Scientist: A histidine sits among arginines and a lysine on one helix of this site, next to a strand bearing a phenylalanine. The target is an ABM domain-containing protein from Pseudomonadota, and the binder is a 93-residue helical minibinder.

Target: MVIEITNYYALPGSADAVLAQRRHASDIRVQLGLPPGRIFRKLEGDGPDVRWECTFESRAELERDLVARGQSEEFAQARKDMHRLLERFERHIQEAVGHLP

Starting binder: SQRERLERALDRARDALARQRRGEATLDATLDELYELVKVAGSMSLGVANYFAADRLDVEYFRHKGDEAYLKDLYDRIGEGAERSVEEYLRSQ

Computed backbone of the complex, before any changes:
């Protein structure tokens, strides 16, 4: 099982816009038949203003998801619009190690 | 038509890259045109979209933020790959 993580660090004053744009991107994922993932907003401490996570049964399933999202004009436009709101962006692919709760 | 959209997106990207090489365009302006090309090519399932998906453009931009020379060279190489892929598609029609 693998997880894709995206961390969004907003430009000053833009955290709410980043959240709205990430939700829009997840709506597009649903329209494409893809899992929407989970969205988190920072409550306190260091770290991204918004975080998105999505799990996949395998690396191959993630690759199929990447192909599907890459074929979507709406998804590409959503990424372009998000870019303008960000000071920093991170993407991580990680695998589950051991048993999860 | 999708063909006309693709040809127009490619022409705009070529122009943006040429202007960037002459110092007449910002990095952000060039990236905007690359996003447009990736968007159109992706809707047509061209191989360039898989390699240069929009979220990968963001990863490279933010990973190398502040290194303008690196990003200009990267975008130039992306543009060359995209041009080749688009031309092969159009020739096969």
């Amino acid at each position: 099982m693998v997880i894709e993580i995206t961390n969004y660090y907003a430009l000053p004053g833009s955290a709410d816009a980043v959240l709205a744009q990430r939700r829009h991107a997840s709506d597009i994922r649903v329209q494409l038949g893809l899992p929407p993932g989970r969205i988190f907003r920072k409550l306190e401490g260091d770290g991204p203003d918004v975080r998105w996570e999505c799990t996949f049964e395998s690396r191959a399933e993630l690759e199929r998801d990447l192909v599907a999202r890459g074929q979507s004009e709406e998804f590409a436009q959503a990424r372009k619009d998000m870019h303008r709101l960000l000071e920093r962006f991170e993407r991580h692919i990680q695998e589950a190690v051991g048993h999860l709760p | 038509s999708q063909r006309e959209r693709l040809e127009r997106a490619l022409d705009r990207a070529r122009d943006a890259l040429a202007r960037q090489r002459r110092g007449e365009a910002t990095l952000d302006a060039t990236l905007d045109e690359l996003y447009e090309l990736v968007k159109v090519a992706g809707s047509m399932s061209l191989g360039v979209a898989n390699y240069f998906a929009a979220d990968r453009l963001d990863v490279e931009y933010f990973r190398h933020k502040g290194d303008e020379a690196y990003l200009k060279d990267l975008y130039d190489r992306i543009g060359e790959g995209a041009e080749r892929s688009v031309e092969e598609y159009l020739r096969s029609q």

Colleague: That is the target's H83, initially contacted by the binder's L31, D58, Y61 and F62. Every structure and outcome here is a computed prediction, untested by experiment. Mutations always belong to the binder, and the partners they touch belong to the target.

Scientist: T26D+G81E changes a loop and helix 4, where neither old residue has a steady partner. What does it do to affinity?

Colleague: It raises predicted affinity greatly, making this the best design so far. Neither new residue makes steady contact, so direct interactions don't explain it. Added negative charge may suit this basic site from a distance.

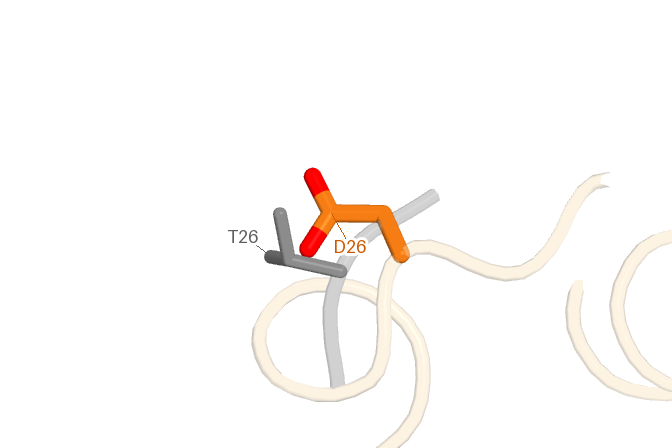
T26D, with the old side chain gray and the new one orange; target residues, otherwise blue, are too distant to appear. Dashes in these pictures mark polar contacts in a single prediction; the description keeps to bonds found in a majority of the models.

Scientist: On top of that comes M44L+N50M+A53L+K65R. The first three, in helix 3, lack steady partners, while loop residue K65 grazes L86 and E87. Is it likely to gain or lose affinity?

Colleague: It is predicted to gain a great deal and becomes the best design so far, carrying all six mutations forward. The binder shifts, L44 rests against R64 and V67, and R65 hydrogen-bonds to the backbone of L86 and E87. The binder's D28 also engages K80 and H83, and its D32 pairs with K80. Better anchoring at both ends of helix 3 may be responsible, though no mutation is isolated.

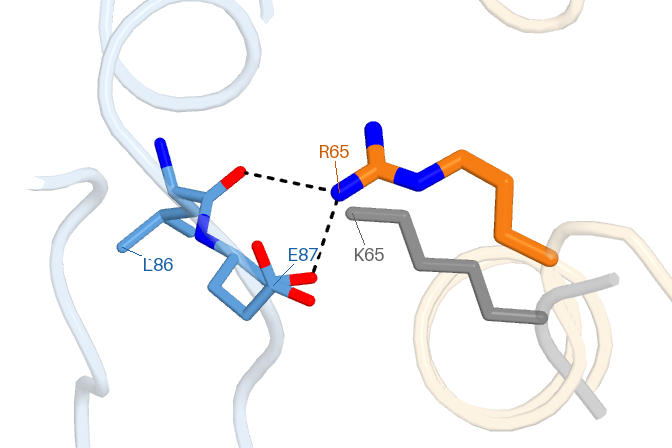
K65R beside the target's L86 and E87.

Scientist: Consider Q20L+L31D+G47A+R65K. Q20 in helix 1 has no partner, L31 in helix 2 brushes R79 and H83, G47 in helix 3 brushes V67, and R65 holds the target's backbone. A help, a hindrance, or neither?

Colleague: A large predicted hindrance. D31 forms salt bridges with R79 and K80, A47 meets V67, and K65 keeps the bond to L86 but not E87. Stripping water from D31 may cost more than its salt bridges repay.

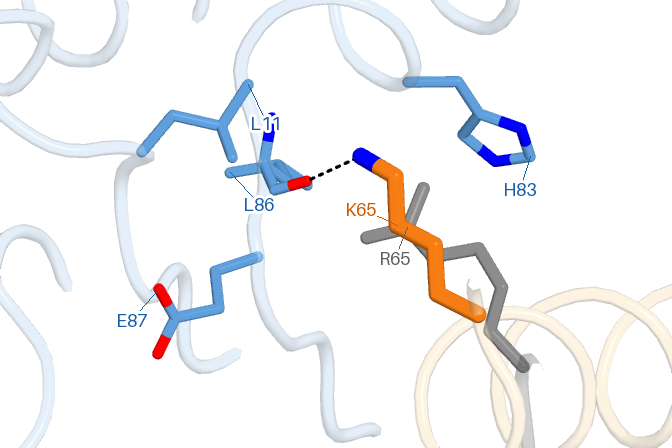
R65K with the target's L11, H83, L86 and E87.

Scientist: Is binding diminished in L27T+D55Q+V59Y+R65H? Besides R65, it replaces L27 in helix 2, which grazes H83, and two helix 3 residues: D55, paired with R91, and V59, against F89.

Colleague: Yes, predicted binding is greatly diminished. The binder cannot be placed reliably, so new contacts are unknown. Removing the charge facing R91 or crowding F89 could contribute.

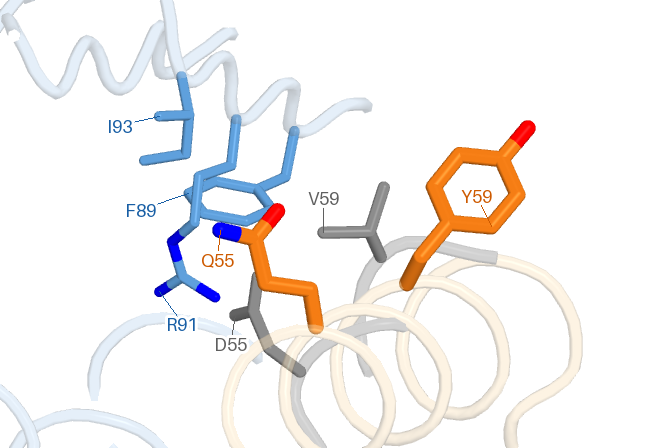
V59Y+D55Q near the target's F89, R91 and I93.

Scientist: What does L31D+G79A do to affinity? L31 lightly touches R79 and H83, and the binder's G79, in helix 4, has no partner.

Colleague: It lowers predicted affinity sharply, leaving no trustworthy pose. Both designs containing L31D fare badly, suggesting that aspartate is unwelcome there despite the positive charges nearby.

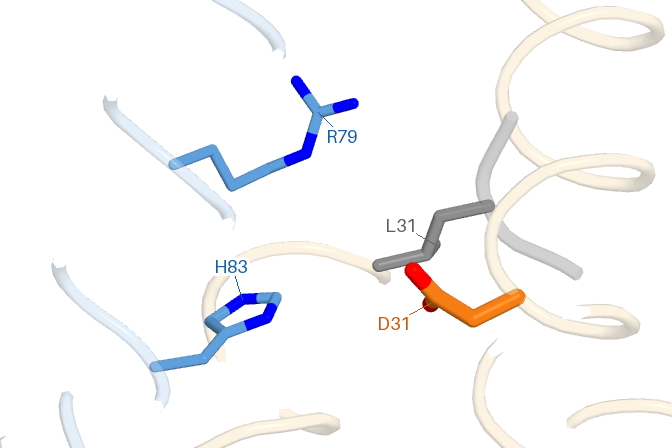
L31D laid onto the earlier design's pose, with the target's R79 and H83.

Scientist: Take D28E+L44D+D58E+F62I. D28, in helix 2, contacts K80 and H83. Along helix 3, L44 covers R64 and V67, D58 hydrogen-bonds to H83 and touches F89, and F62 lies against H83, R88 and F89. Gain or loss?

Colleague: A large expected loss. E28 pairs with R84 and E58 with R79, but neither keeps its hydrogen bond to H83. D44 hardly reaches V67, and I62 misses F89. The salt bridges seem a poor exchange for those bonds and the nonpolar contact.

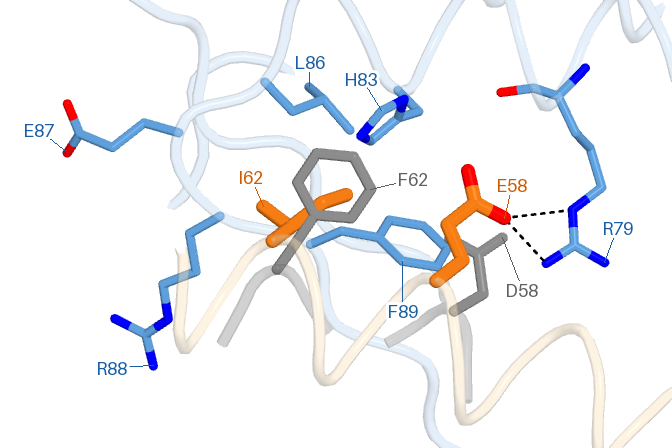
F62I+D58E among the target's R79, H83, L86, E87, R88 and F89.

Scientist: What is your verdict on L44M+F52R+G79A+E88A? L44 touches R64 and V67, F52 in helix 3 touches L66 and I93, and the two helix 4 positions have no partners.

Colleague: Neither help nor hindrance in the predictions, so it isn't kept. M44 preserves leucine's contacts, plausibly because it is also nonpolar. R52 gives up phenylalanine's contacts and approaches the target's like-charged R59, so the contacts don't explain why it is tolerated.

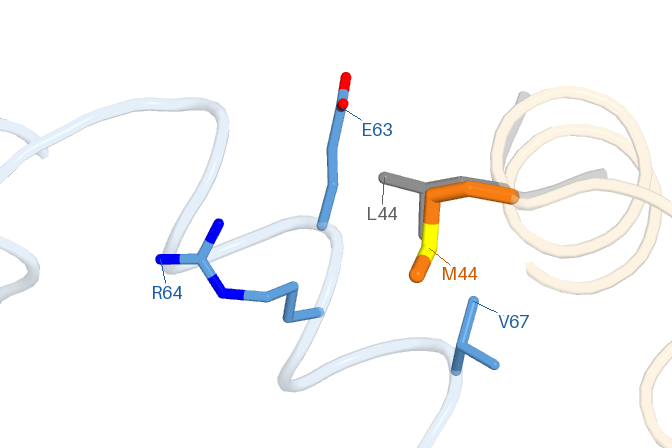
L44M beside the target's E63, R64 and V67.

Scientist: D28L+D32S+Y51T+R65A replaces the helix 2 aspartates at K80, the helix 3 tyrosine against L66, R69 and G70, and the backbone-binding arginine. Is binding diminished?

Colleague: Yes, severely in the modelling, and no dependable pose emerges. Losing two acids and two large side chains probably removes several supports at once.

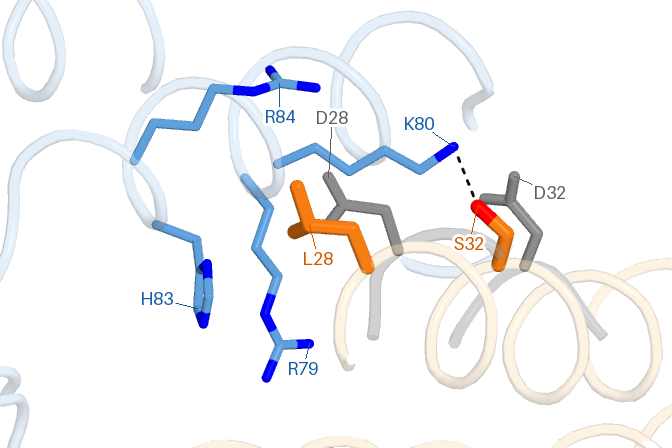
D28L+D32S with the target's R79, K80, H83 and R84.

Scientist: E7R+Q20M alters two helix 1 positions without steady partners. What happens to affinity?

Colleague: Nothing meaningful; computed affinity holds steady, and the mutations aren't retained. The new residues also stay clear of the target, which probably explains it.

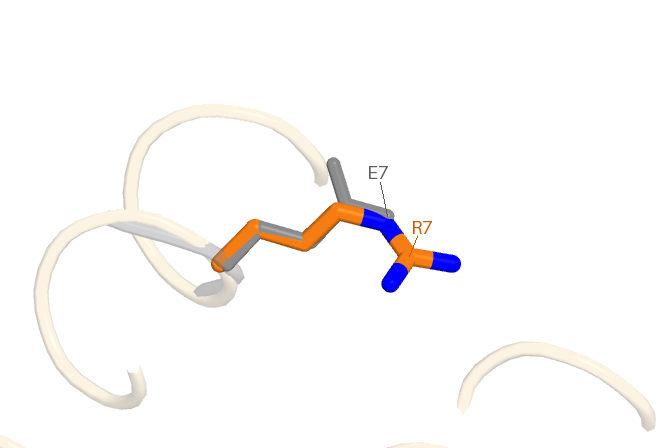
E7R, with no target residue near enough to draw.

Scientist: Assess V38Q+D55E+D58E+V59E. V38, in helix 2, sits against V67 and G70, while D55 pairs with R91, D58 bonds to H83, and V59 touches F89.

Colleague: It is predicted to lose much affinity. The glutamates all engage R91, but E55 approaches the target's E4, Q38 loses V67, and the binder's R65 loses its bond to E87. Repulsion among clustered acids and poorer nonpolar fit may outweigh the additions.

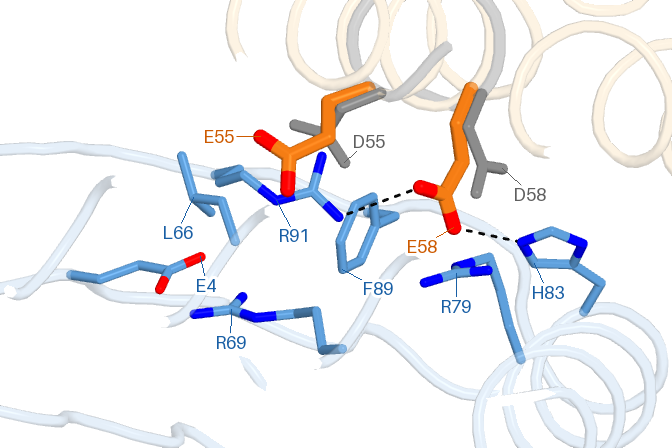
D58E+D55E with the target's E4, L66, R69, R79, H83, F89 and R91.

Scientist: Does V48A+F52R+D55Q+V59R help or hinder? All lie in helix 3, with V48 on E63, F52 on L66 and I93, D55 on R91, and V59 on F89.

Colleague: It hinders predicted binding greatly. A48 still touches E63, R52 pairs with E63 near the target's R59, and Q55 touches R91 without a salt bridge. The binder's R59 meets F89 and E90. Since F52R is tolerated in another combination, the more positive surface near R91 is a plausible culprit.

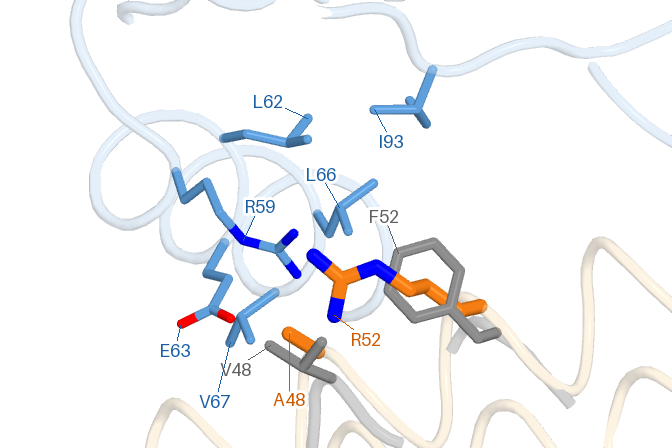
F52R+V48A with the target's R59, L62, E63, L66, V67 and I93.

Scientist: Is binding diminished by L44M+R65K+A69E+E81G? L44 covers R64 and V67, R65 bonds to L86 and E87, and the helix 4 pair lacks partners.

Colleague: No, predicted binding is about the same, and the best design so far stands. M44 keeps the contacts, while K65, E69 and G81 have no steady ones. Apparently neither the arginine's backbone bonds nor E81 is essential in this combination.

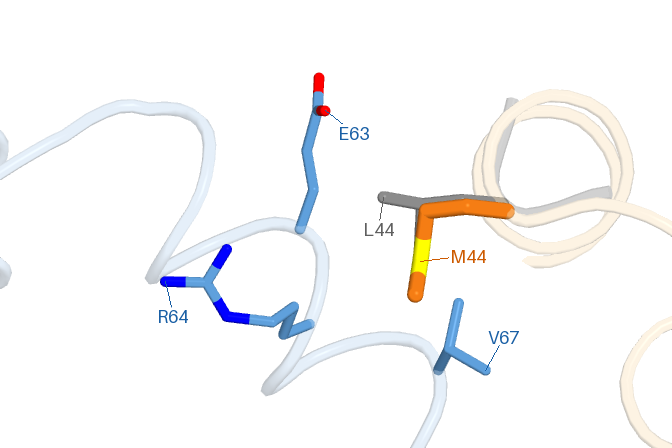
L44M against the target's E63, R64 and V67.

Scientist: L27K+Y35E+K39R+R65K combines that loop mutation with three in helix 2. L27 skims H83, Y35 lies on G70 and R79, and K39 touches Q71 and pairs with E73. What does it do to affinity?

Colleague: It lowers modelled affinity greatly. E35 pairs with R79 and touches A76 but leaves G70, and R39 loses E73. K27 still skims H83, and K65 has no steady partner. A salt bridge may be unable to replace the tyrosine's broad ring, though the blame could be shared.

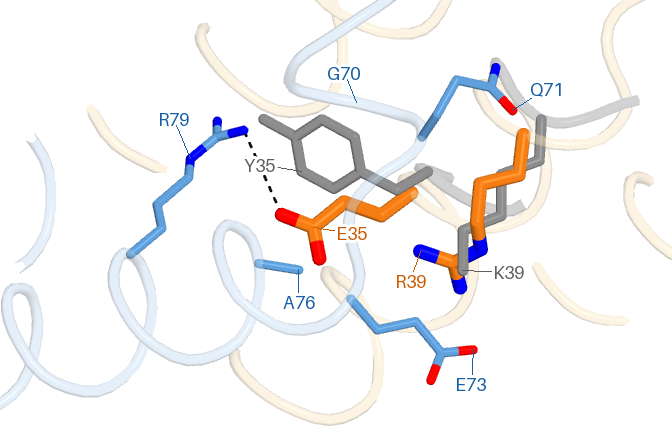
K39R+Y35E with the target's G70, Q71, E73, A76 and R79.

Scientist: Is G47A+R65K likely to gain or lose? G47 just reaches V67, and R65 bonds to the backbone of L86 and E87.

Colleague: Likely neither; predicted affinity holds, and the pair isn't adopted. A47 rests on V67, K65 lets go, and the binder's L44 loses R64. This tolerance points further toward L31D as the trouble in Q20L+L31D+G47A+R65K.

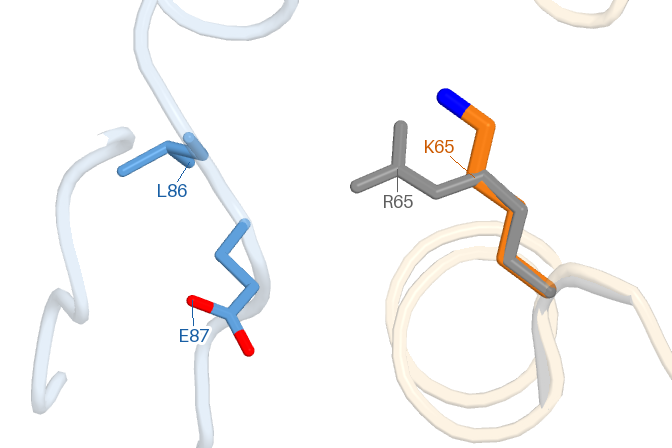
R65K near the target's L86 and E87.

Scientist: Your verdict on Y35W+V48I? It enlarges the residue on G70 and R79 and the one on E63.

Colleague: A major predicted hindrance, with no reliable placement of the binder. Both mutations keep similar chemistry, so extra bulk at either position may be the problem.

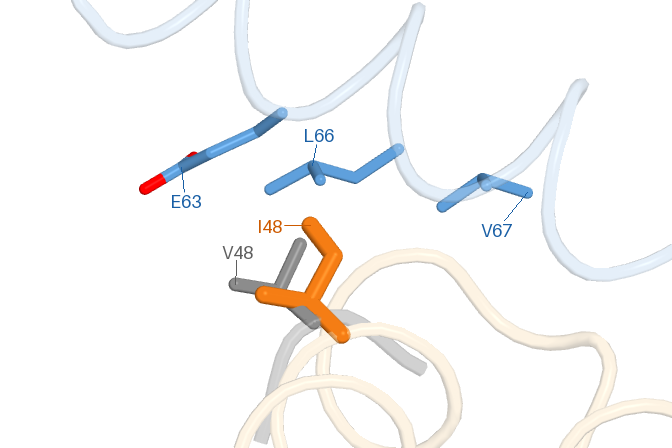
V48I beside the target's E63, L66 and V67.

Scientist: Does L27T+D32Y+V38L+K39Y diminish binding? Along helix 2, L27 brushes H83, D32 pairs with K80, V38 meets V67 and G70, and K39 pairs with E73.

Colleague: Yes, expected binding falls steeply, and the pose is too uncertain to describe. The tyrosines cannot form those salt bridges, and leucine might crowd the close approach to G70.

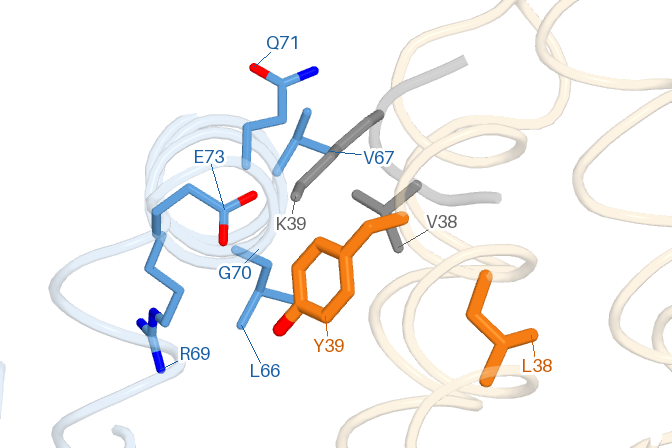
K39Y+V38L laid onto the earlier design's pose, with the target's L66, V67, R69, G70, Q71 and E73.

Scientist: How does T30V+G47A affect affinity? T30, in helix 2, has no partner, and G47 grazes V67.

Colleague: Predicted affinity holds steady, so neither is carried forward. V30 makes no steady contact, and A47 settles against V67 while L44 loses R64, possibly an even trade.

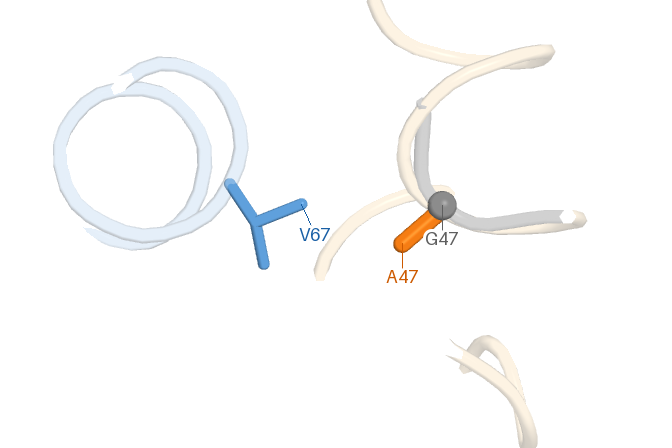
G47A beside the target's V67.

Scientist: Would D28H+V38G gain or lose affinity? D28 touches K80 and hydrogen-bonds to H83, while V38 covers V67 and G70.

Colleague: It is expected to lose heavily. H28 touches both partners without the hydrogen bond, G38 loses contact, and the binder's K39 parts from E73. Glycine probably leaves a gap and may loosen helix 2, but its effect can't be separated from losing the acid.

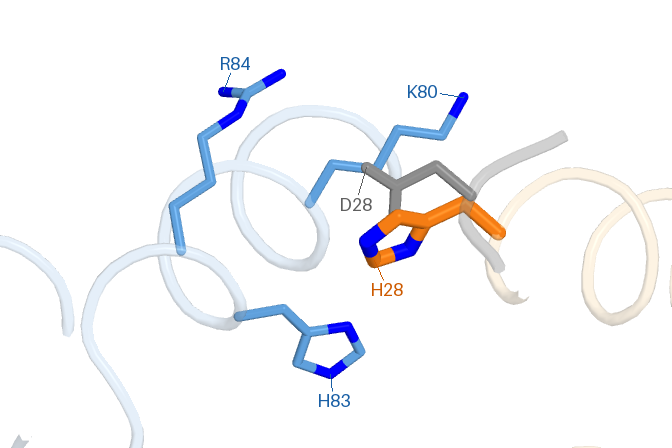
D28H with the target's K80, H83 and R84.

Scientist: Which design is best overall?

Colleague: T26D+M44L+N50M+A53L+K65R+G81E, which is predicted to bind far better than the start and has a confidently modelled interface.

Its sequence: SQRERLERALDRARDALARQRRGEADLDATLDELYELVKVAGSLSLGVAMYFLADRLDVEYFRHRGDEAYLKDLYDRIGEEAERSVEEYLRSQ

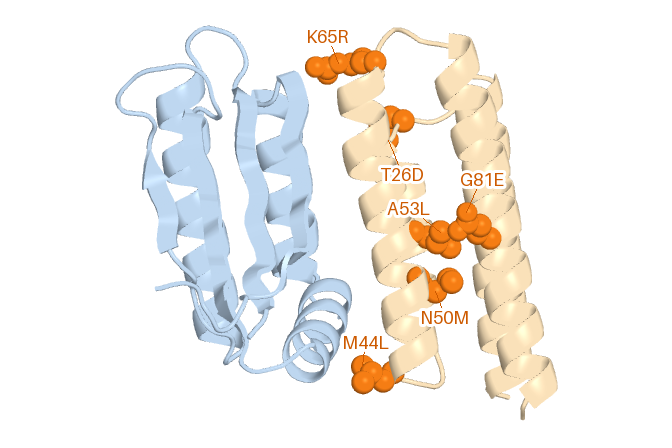
The final complex, with the target pale blue, the binder pale orange and side chains that differ from the start as orange spheres.

Scientist: What does this target want from a binder?

Colleague: The predictions favor a closely fitting nonpolar surface with well-placed charges, though grouped mutations make each position's role an inference. On the binder, that means Y35, V38, V48, Y51 and leucine or methionine at 44 along the target helix running through E63 and G70, with V59 and F62 against the target's F89. They favor aspartates at 28 and 58 for the target's H83, at 32 for K80 and at 55 for R91, plus lysine at 39 for E73. Arginine at 65 reaches the target's backbone, although lysine is tolerated.

Designs fare poorly in the predictions when they put aspartate at 31 or 44, lengthen or neutralize the interface aspartates, or replace Y35 or V38. Several of them gain salt bridges, so an extra charge pair seems a poor reason to disturb the existing fit.